Target, an ABM domain-containing protein: MIVRIVQMHFHAHLVADFETMFEEIKENIREQPGCQLLELYQGADDAQTFFTYSYWESEADLNNYRHSTLFKEIWPKTKALFDRKPIAHTVNKIHSLK

Starting antibody Fv: VH: QVQLVQSGAEVKKPGASVKVSCKASGYNFLRYAIEWVRQAPRQGLEWMGEIFLLYGIIRLNQKFKDRVTMTRDTSTSTVYMELSSLRSEDTAVYYCARDDAYFAFAYWGQGTLVTVSS VL: DIVMTQTPLSLSVTPGQPASISCRSSQSVSLLYDNTGLYWYLHKPGQPPQLLIYEASYRASGVPDRFSGSGSGTDFTLKISRVEAEDVGVYYCMQGGEFNSTFGGGTKVEIK

Predicted complex (target, then binder):
Amino acid sequence: MIVRIVQMHFHAHLVADFETMFEEIKENIREQPGCQLLELYQGADDAQTFFTYSYWESEADLNNYRHSTLFKEIWPKTKALFDRKPIAHTVNKIHSLK
Amino acid sequence: QVQLVQSGAEVKKPGASVKVSCKASGYNFLRYAIEWVRQAPRQGLEWMGEIFLLYGIIRLNQKFKDRVTMTRDTSTSTVYMELSSLRSEDTAVYYCARDDAYFAFAYWGQGTLVTVSS
Amino acid sequence: DIVMTQTPLSLSVTPGQPASISCRSSQSVSLLYDNTGLYWYLHKPGQPPQLLIYEASYRASGVPDRFSGSGSGTDFTLKISRVEAEDVGVYYCMQGGEFNSTFGGGTKVEIK
């Protein structure tokens, strides 16, 4: 189980466009082989900052998604809305406390 | 198939402006950015800037910020790059390129030679 | 701007022999913890540049498997396992991180 975290920052007037786009595509991403969780966060102090937080059974599953037709269709749409390039992390979950 | 076709070679005097066109076909024009890259004689590649076409968002290399204008015509799927106040060191081949999902410059136009001479 | 330094400036290679090109950046190009944002291009005379490698190590469509990229942080390498005549040209690394995209100075590869 690996975790993919993507930090994005959008032009203020394009935040609503991103939210609408994400509503259209979120289920398609969640249904990708090996995807176990997909969450979207908005910055509490910065409404232009967003994070996606997703769980994947393996790094291979994440890489398959990132090279899929779906990713190649949606990511350029997302890129058009940024005011800066995104930052991404692929990490292992070391501790999980309830 | 993705194609980028650029306007023809230009000869300009110092102080003039040049406007290079890049006509795109074979894909959804608004979906991708267009990048501009030039190469002066005996020099390397130099990134000039980019235009994101859905909303016309432009990022420029600070070196060119005051001299470069980018515009788009969605009805003809064409991007324009205009360089003003030309100098002899602006003699170069100017390329347009389309990016991809990984920000790579995946598809390139044929290049446009701009010669600036007295 | 991130300065990209390529070495060597030129290579003269016997056909069928390997070649290796180094690209070093003045700052980390792996935007924090990921290798994204490092690319390799080949520029042959009379042709536009051609994408070879994206995200430091992935071959672009149609690129032969004799080309491979590696590296992270500030140090990146392009390897050609067996140089062929059609591989002649100038190779450029490029970074496309948070800053302006910047190219390395180029490495000319020729057959001797």

The site combined a helical face (Arg66, His67, Phe71, Trp75 to Leu81) with a loop and strand running from Phe82 to Thr90, plus Arg4, His11 and Leu14. Numbering is sequential along each chain; binder residues are marked heavy or light, and unmarked residues are the target's. All structures, and every gain, loss or tie in binding, were computed rather than measured. Each mutant was built on and compared with the reference, meaning the best design up to that point.

The first mutant combined heavy p.Tyr102Glu and light p.Tyr33His. Heavy Tyr102, in CDR-H3, had hydrogen-bonded to the Arg66 backbone and lain against His67, Phe71 and Lys72; light Tyr33 had no stable contact. With both in place, predicted binding fell sharply. No reliable bound structure emerged, though burying a carboxylate in place of an aromatic ring was a plausible cause.

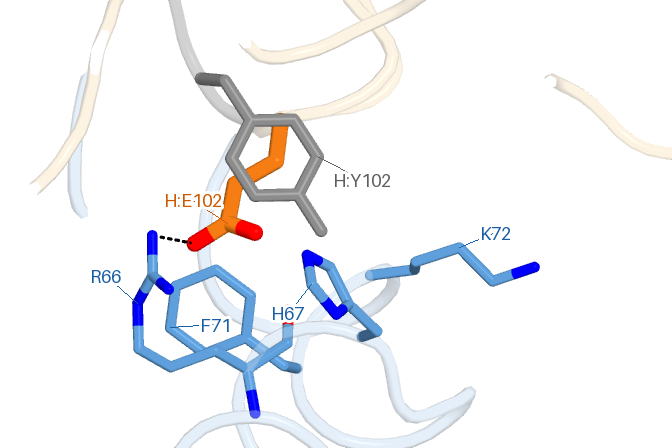
Heavy p.Tyr102Glu beside Arg66, His67, Phe71 and Lys72, with the old side chain gray, the new one orange and target residues blue. Only one of the repeated predictions is pictured each time, with dashes for its possible hydrogen bonds; some don't hold up in repeat predictions, and the text doesn't count them.

Heavy p.Ala101Val enlarged a residue touching Phe71, Lys72 and Pro76. It left the modelled hold about as it was. Valine kept Pro76 and made a backbone hydrogen bond to Trp75, while heavy Tyr102 lost His67, so gains and losses may have cancelled.

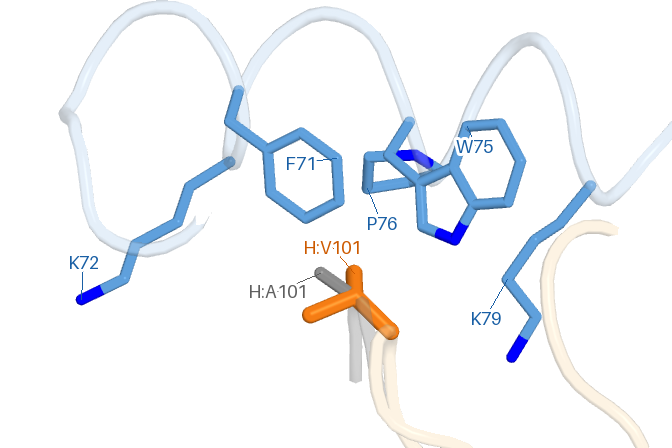
Heavy p.Ala101Val with Phe71, Trp75 and Pro76.

Heavy p.Tyr55Ala removed a CDR-H2 ring from Leu14, Asp17 and Leu81, while light p.Thr36Arg changed a CDR-L1 residue with no regular partner. The pair was predicted to be superior and became the reference. The binder shifted, the alanine only grazed Leu14 and Ala80, heavy Phe52 lost Lys79, and the arginine had no steady contact. Removing bulk may have allowed better seating, but the contacts did not explain the gain.

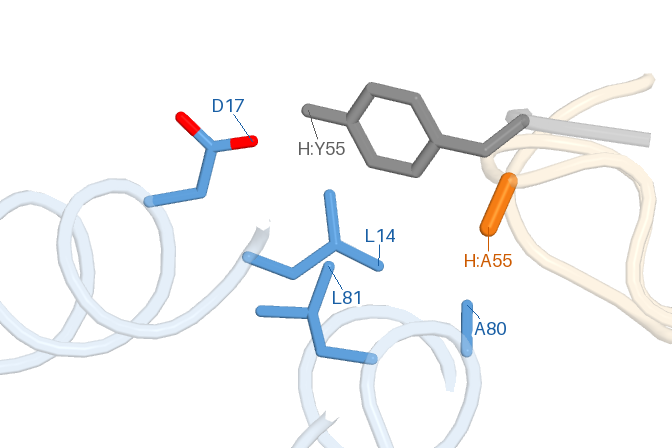
Heavy p.Tyr55Ala with Leu14, Asp17, Ala80 and Leu81.

Next came heavy p.Asp99Trp, replacing the salt-bridge partner of Lys79, and light p.Ser101Leu, at a position without stable contacts. This mutant was computed to underperform the reference badly. It could not be placed reliably on the target, possibly because a bulky indole could neither fit there nor balance the lysine's charge.

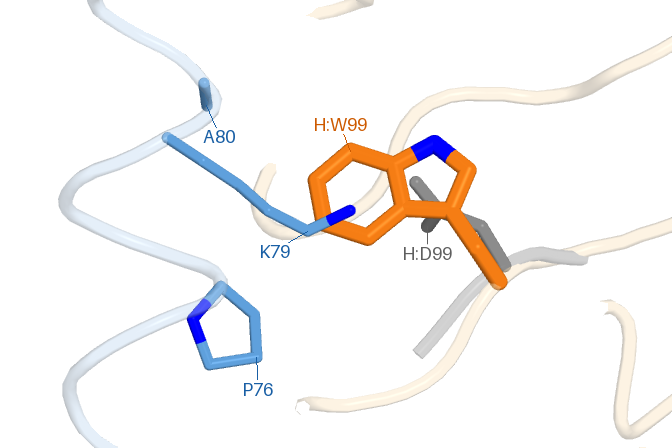
Heavy p.Asp99Trp laid onto the earlier design's pose, near Pro76, Lys79 and Ala80.

Heavy p.Leu54Asn and p.Tyr102Phe were tried with light p.Leu31Asp and p.Ser101Gly. Heavy Leu54 had touched Ala80, heavy Tyr102 still held its helical site, and neither light residue had a steady partner. The predicted consequence was much worse binding. No trustworthy complex resulted, so loss of the tyrosine hydroxyl was only one suspect among several.

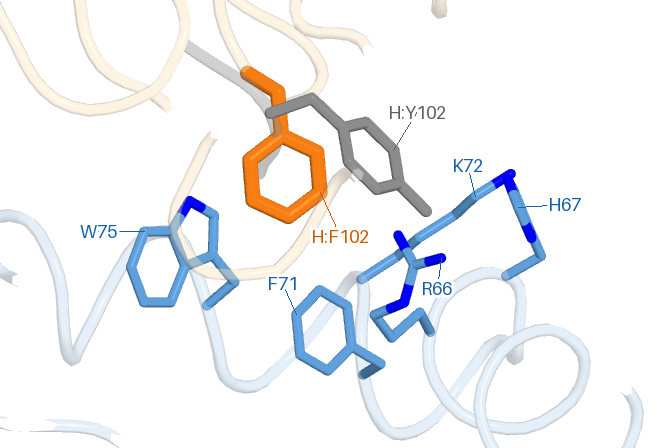
Heavy p.Tyr102Phe with Arg66, His67 and Phe71.

Light p.Asn35Asp put a charge on a CDR-L1 residue that made no lasting contact. Computed binding improved, and the mutation was carried forward. The aspartate had no direct partner either, although heavy Ala55 gained His11. Longer-range attraction to this basic site might have helped.

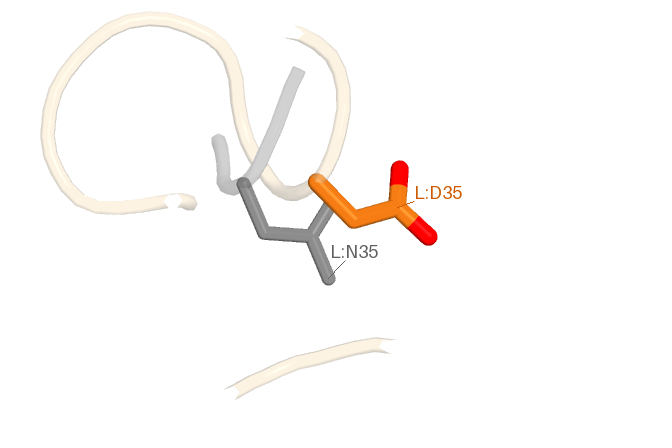
Light p.Asn35Asp, with no target residue near enough to draw.

Heavy p.Asp99Glu and p.Ala101Val came with light p.Tyr33Phe and p.Gly96Ile. In the reference, heavy Asp99 paired with Lys79, heavy Ala101 met Trp75 and Pro76, light Tyr33 rested on Pro86, and light Gly96 brushed Lys85. With all four in place, predicted binding rose, giving a new reference.

The glutamate kept the salt bridge, the valine added packing against Phe71 and Trp75, and the isoleucine settled against Lys85; the phenylalanine only grazed Ala88. Heavy Phe52 reached Arg84, and heavy Arg59 bonded to the Asp83 backbone, though near the like charge of Arg84. Fuller packing probably helped, but no single mutation could be credited, and the valine had earlier been neutral alone.

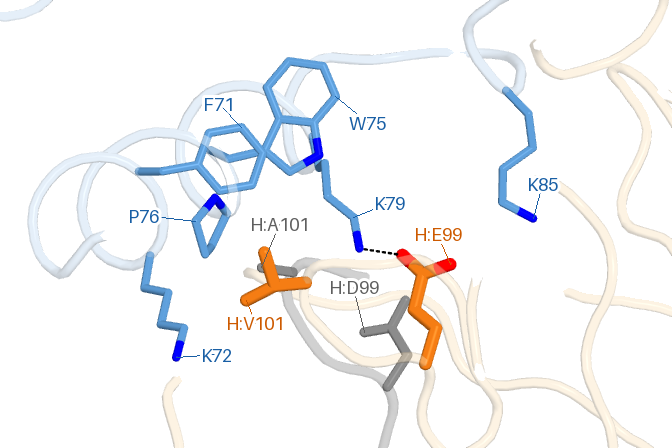
Heavy p.Ala101Val and p.Asp99Glu with Phe71, Trp75, Pro76, Lys79 and Lys85.

Heavy p.Arg31Asn shortened a CDR-H1 side chain lying along Lys77. It left the modelled hold looser. Asparagine only skimmed Pro76 and Ala80, suggesting that the arginine's reach was worth having even beside another positive charge.

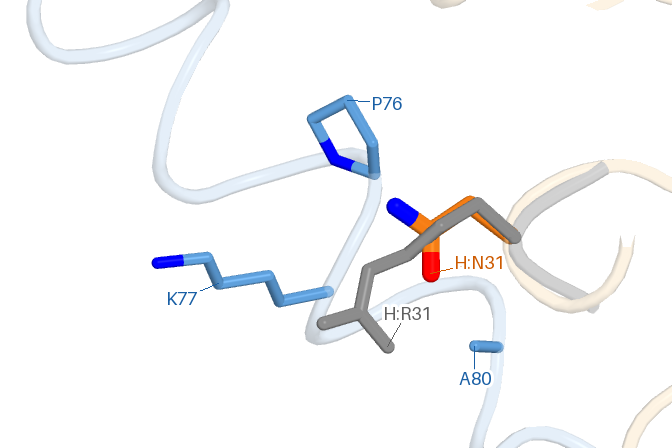
Heavy p.Arg31Asn with Pro76, Lys77 and Ala80.

Heavy p.Tyr102Asp was combined with light p.Ser30Thr, p.Leu31Phe and p.Asp34Arg. The tyrosine had engaged Arg66 and Phe71, and light Ser30 and light Leu31 had skimmed the strand. Light Asp34 had a salt bridge to Arg4, hydrogen bonds to Ala88 and Thr90, and contact with His89. This binder was predicted to be far inferior. Heavy Asp102 found no steady partner, light positions 30 and 31 stayed marginal, and light Arg34 paired with Glu59 but lost Arg4 and the strand hydrogen bonds. One new salt bridge apparently could not repay two disrupted anchors.

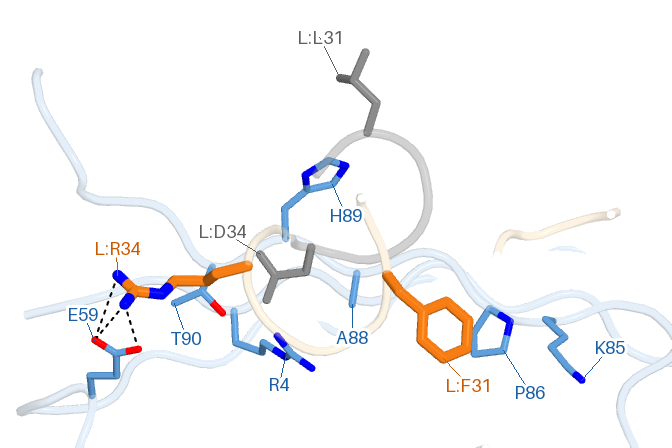
Light p.Asp34Arg and p.Leu31Phe with Arg4, Glu59, Ala88, His89 and Thr90.

Heavy p.Tyr32Arg and p.Arg59Phe altered residues that, respectively, touched Pro76 and bonded to the Asp83 backbone. In the prediction, this mutant fell far short of the reference. Heavy Arg32 kept Pro76, while heavy Phe59 lay against Asp83 and Arg84 without the hydrogen bond. Heavy Phe52 lost Arg84 and heavy Leu54 lost Leu14, suggesting a wider disturbance of CDR-H2.

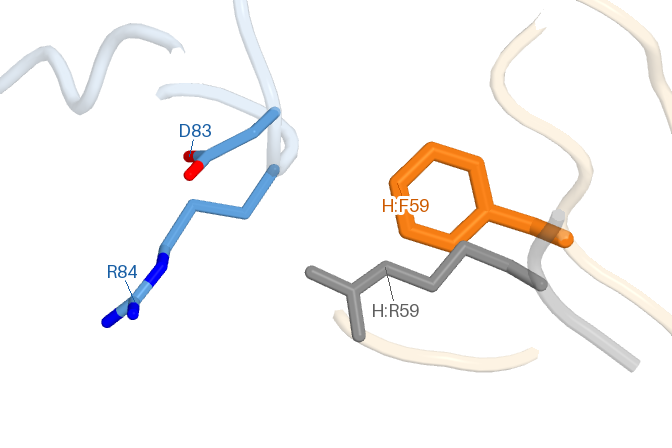
Heavy p.Arg59Phe with Asp83 and Arg84.

Light p.Glu98Arg reversed the charge of a CDR-L3 residue that touched Arg84 and Ile87 and bonded to Lys85 backbone to backbone. As a result, computed binding worsened. Only the Ile87 contact survived, and light Phe99 also lost Arg84. Repulsion from Arg84 and Lys85 was the likely reason.

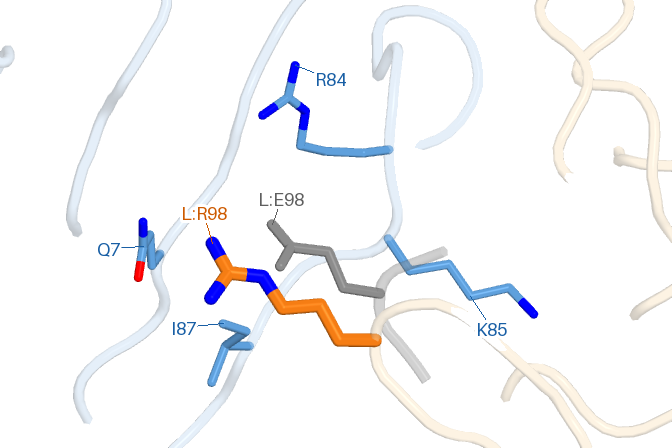
Light p.Glu98Arg with Arg84, Lys85 and Ile87.

Heavy p.Tyr102Trp, at the Arg66 and Phe71 contact, accompanied light p.Tyr58Trp, p.Gly97Arg and p.Phe99Lys. Light Tyr58 had bonded to Asn63 and touched His67, light Gly97 had brushed Lys85, and light Phe99 had leaned on Arg84. Predicted binding deteriorated greatly. Both tryptophans packed but lacked the tyrosines' hydrogen bonds, the new lysine made no stable contact, and light Glu98 lost its bond to Lys85. Two extra positive charges near the basic loop may have added to the cost.

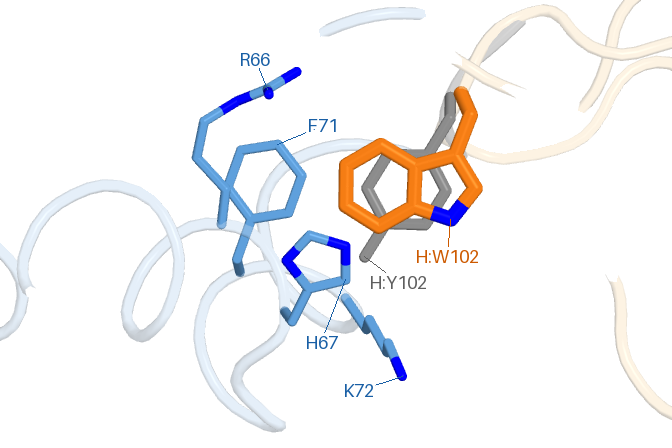
Heavy p.Tyr102Trp with Arg66, His67, Phe71 and Lys72.

Heavy p.Arg31Gly, at the Lys77 contact, was joined by light p.Tyr54Gln, p.Glu98Asp and p.Phe99Tyr. Light Tyr54, a framework residue, had hydrogen-bonded to His67, and the other two light residues had held the loop around Arg84. With these in place, modelled binding dropped steeply. All four positions were left with faint or no steady contact, and hydrogen bonds from heavy Arg59 to Asp83 and heavy Asp100 to Lys79 disappeared. The damage was probably cumulative.

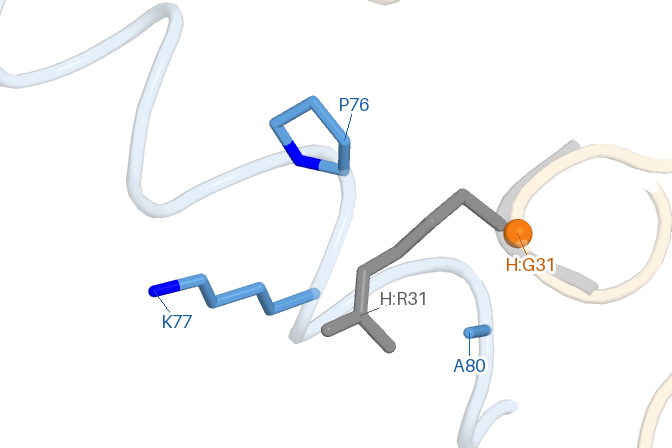
Heavy p.Arg31Gly with Pro76, Lys77 and Ala80.

Another mutant carried heavy p.Arg31Tyr and p.Phe103Tyr with light p.Tyr58Asn and p.Asn100Ser. Heavy Arg31 had touched Lys77, and heavy Phe103 had sat among Trp75, Lys79, Lys85 and Pro86. Light Tyr58 had engaged Asn63 and His67, while light Asn100 had no regular partner. The predicted hold stayed about level, and the reference was retained. Heavy Tyr31 covered Pro76 and Lys77, and heavy Tyr102 regained His67. Those gains perhaps offset the disengagement of light Asn58 and the loss of Trp75 contacts at heavy positions 101 and 103.

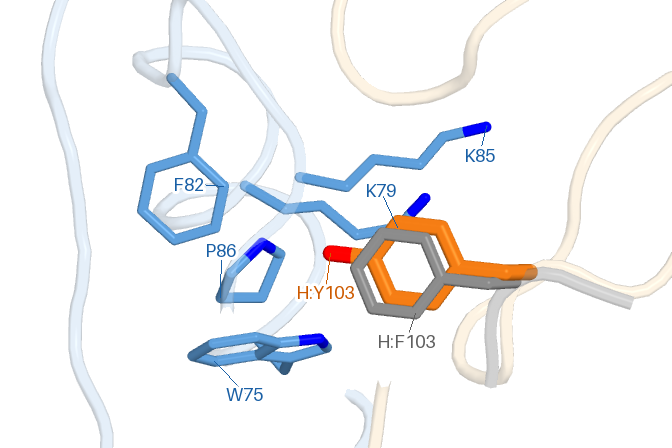
Heavy p.Phe103Tyr with Trp75, Lys79, Lys85 and Pro86.

Heavy p.Leu30Thr changed a residue grazing Ala80, and light p.Glu98Gln neutralized the one contacting Arg84, Lys85 and Ile87. The pair was predicted to be superior and was kept. The threonine remained marginal, whereas the glutamine hydrogen-bonded to the backbones of Lys85 and Pro86 and packed against Lys85 and Ile87.

CDR-L1 also rearranged. Light Phe33 gained Lys85 and a backbone bond to Ala88, and light Asp35 paired with Arg4, while light Asp34 released His89 and Thr90. The glutamine seemed the likelier contributor, since an amide can donate hydrogen bonds that a carboxylate cannot, but it was not tested alone.

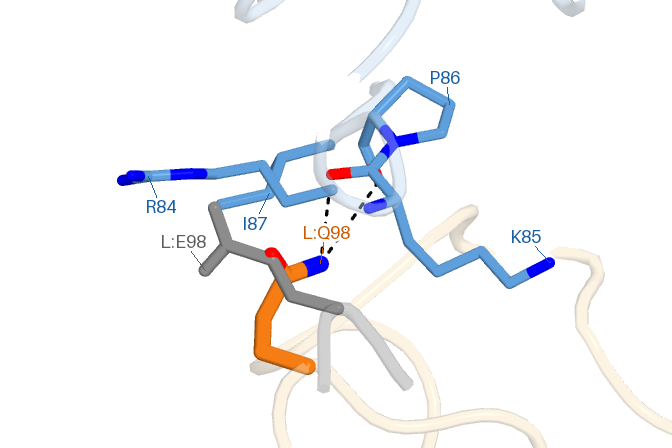
Light p.Glu98Gln with Arg84, Lys85, Pro86 and Ile87.

Heavy p.Phe52Asp and p.Val101Ala were combined with light p.Arg36Lys and p.Ile96Val. Heavy Phe52 had covered Phe82 to Arg84, heavy Val101 had packed against Phe71 and Pro76, and light Ile96 had touched Lys85. Light Arg36 by then bonded to Glu59 and Asn63, despite nearby Arg4 and Arg66. The mutant was computed to underperform the reference. The aspartate only brushed His11 and Phe82, the alanine kept just the backbone bond to Trp75, and the lysine disengaged, though light Val96 retained Lys85. Lost packing and lost polar contacts could both have mattered.

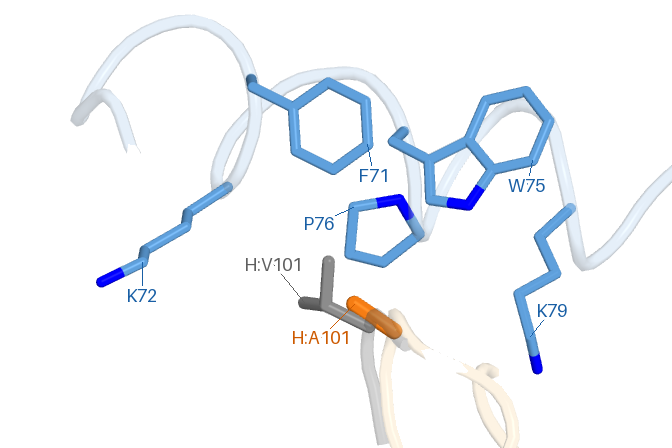
Heavy p.Val101Ala with Phe71, Trp75 and Pro76.

Heavy p.Phe103Tyr, on its own, added a hydroxyl to the ring between Trp75, Lys79, Lys85 and Pro86. Predicted binding worsened. The ring again lost Trp75, as did the heavy Val101 backbone, and heavy Glu99 lost a salt bridge to Lys85 while CDR-L1 contacts reshuffled. The hydroxyl probably fitted poorly, a cost that companion mutations or the different reference may have masked earlier.

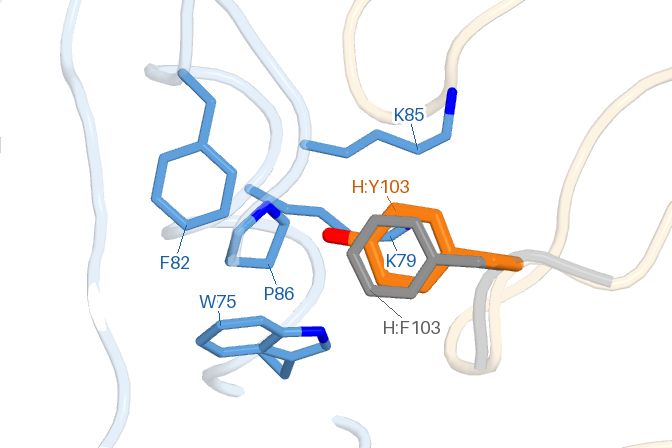
Heavy p.Phe103Tyr with Trp75, Lys79, Phe82, Lys85 and Pro86.

The best design was therefore the one that added heavy p.Leu30Thr and light p.Glu98Gln. It also carried heavy p.Tyr55Ala, p.Asp99Glu and p.Ala101Val, and light p.Tyr33Phe, p.Asn35Asp, p.Thr36Arg and p.Gly96Ile. Its interface was modelled with confidence, and it was predicted to bind far better than the start.

Its sequence: VH: QVQLVQSGAEVKKPGASVKVSCKASGYNFTRYAIEWVRQAPRQGLEWMGEIFLLAGIIRLNQKFKDRVTMTRDTSTSTVYMELSSLRSEDTAVYYCAREDVYFAFAYWGQGTLVTVSS VL: DIVMTQTPLSLSVTPGQPASISCRSSQSVSLLFDDRGLYWYLHKPGQPPQLLIYEASYRASGVPDRFSGSGSGTDFTLKISRVEAEDVGVYYCMQIGQFNSTFGGGTKVEIK

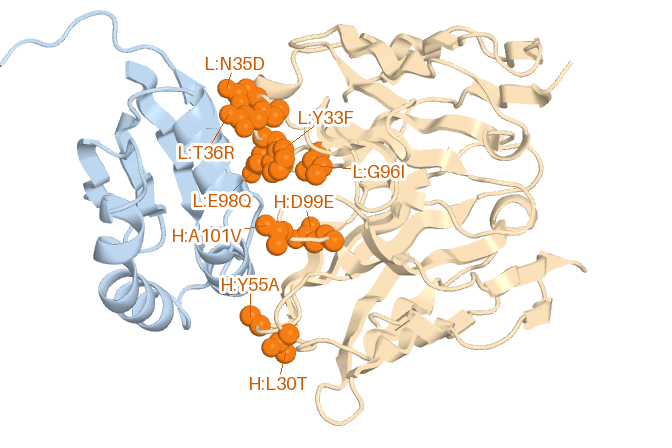
The whole final complex, with the target pale blue, the binder pale orange and side chains that differ from the start as orange spheres.

On the helical face, the predictions favored a CDR-H3 with an acid at heavy 99 for Lys79 and Lys85, a small hydrophobic residue at heavy 101, tyrosine at heavy 102 for Phe71 and the Arg66 backbone, and phenylalanine at heavy 103 against Trp75. A long or aromatic side chain at heavy 31 reached Lys77. Along the loop and strand, they favored hydrophobic packing from heavy Phe52 and light Ile96, glutamine at light 98 for the target backbone, and acids at light 34 and 35 facing Arg4. Arginine at light 36 was accommodated, with Glu59 as its partner.

The clearest things to avoid, each predicted to hurt on its own, were arginine at light 98, asparagine at heavy 31 and tyrosine at heavy 103. Every mutant that replaced heavy Tyr102 also fared far worse in the predictions, although that change never came alone.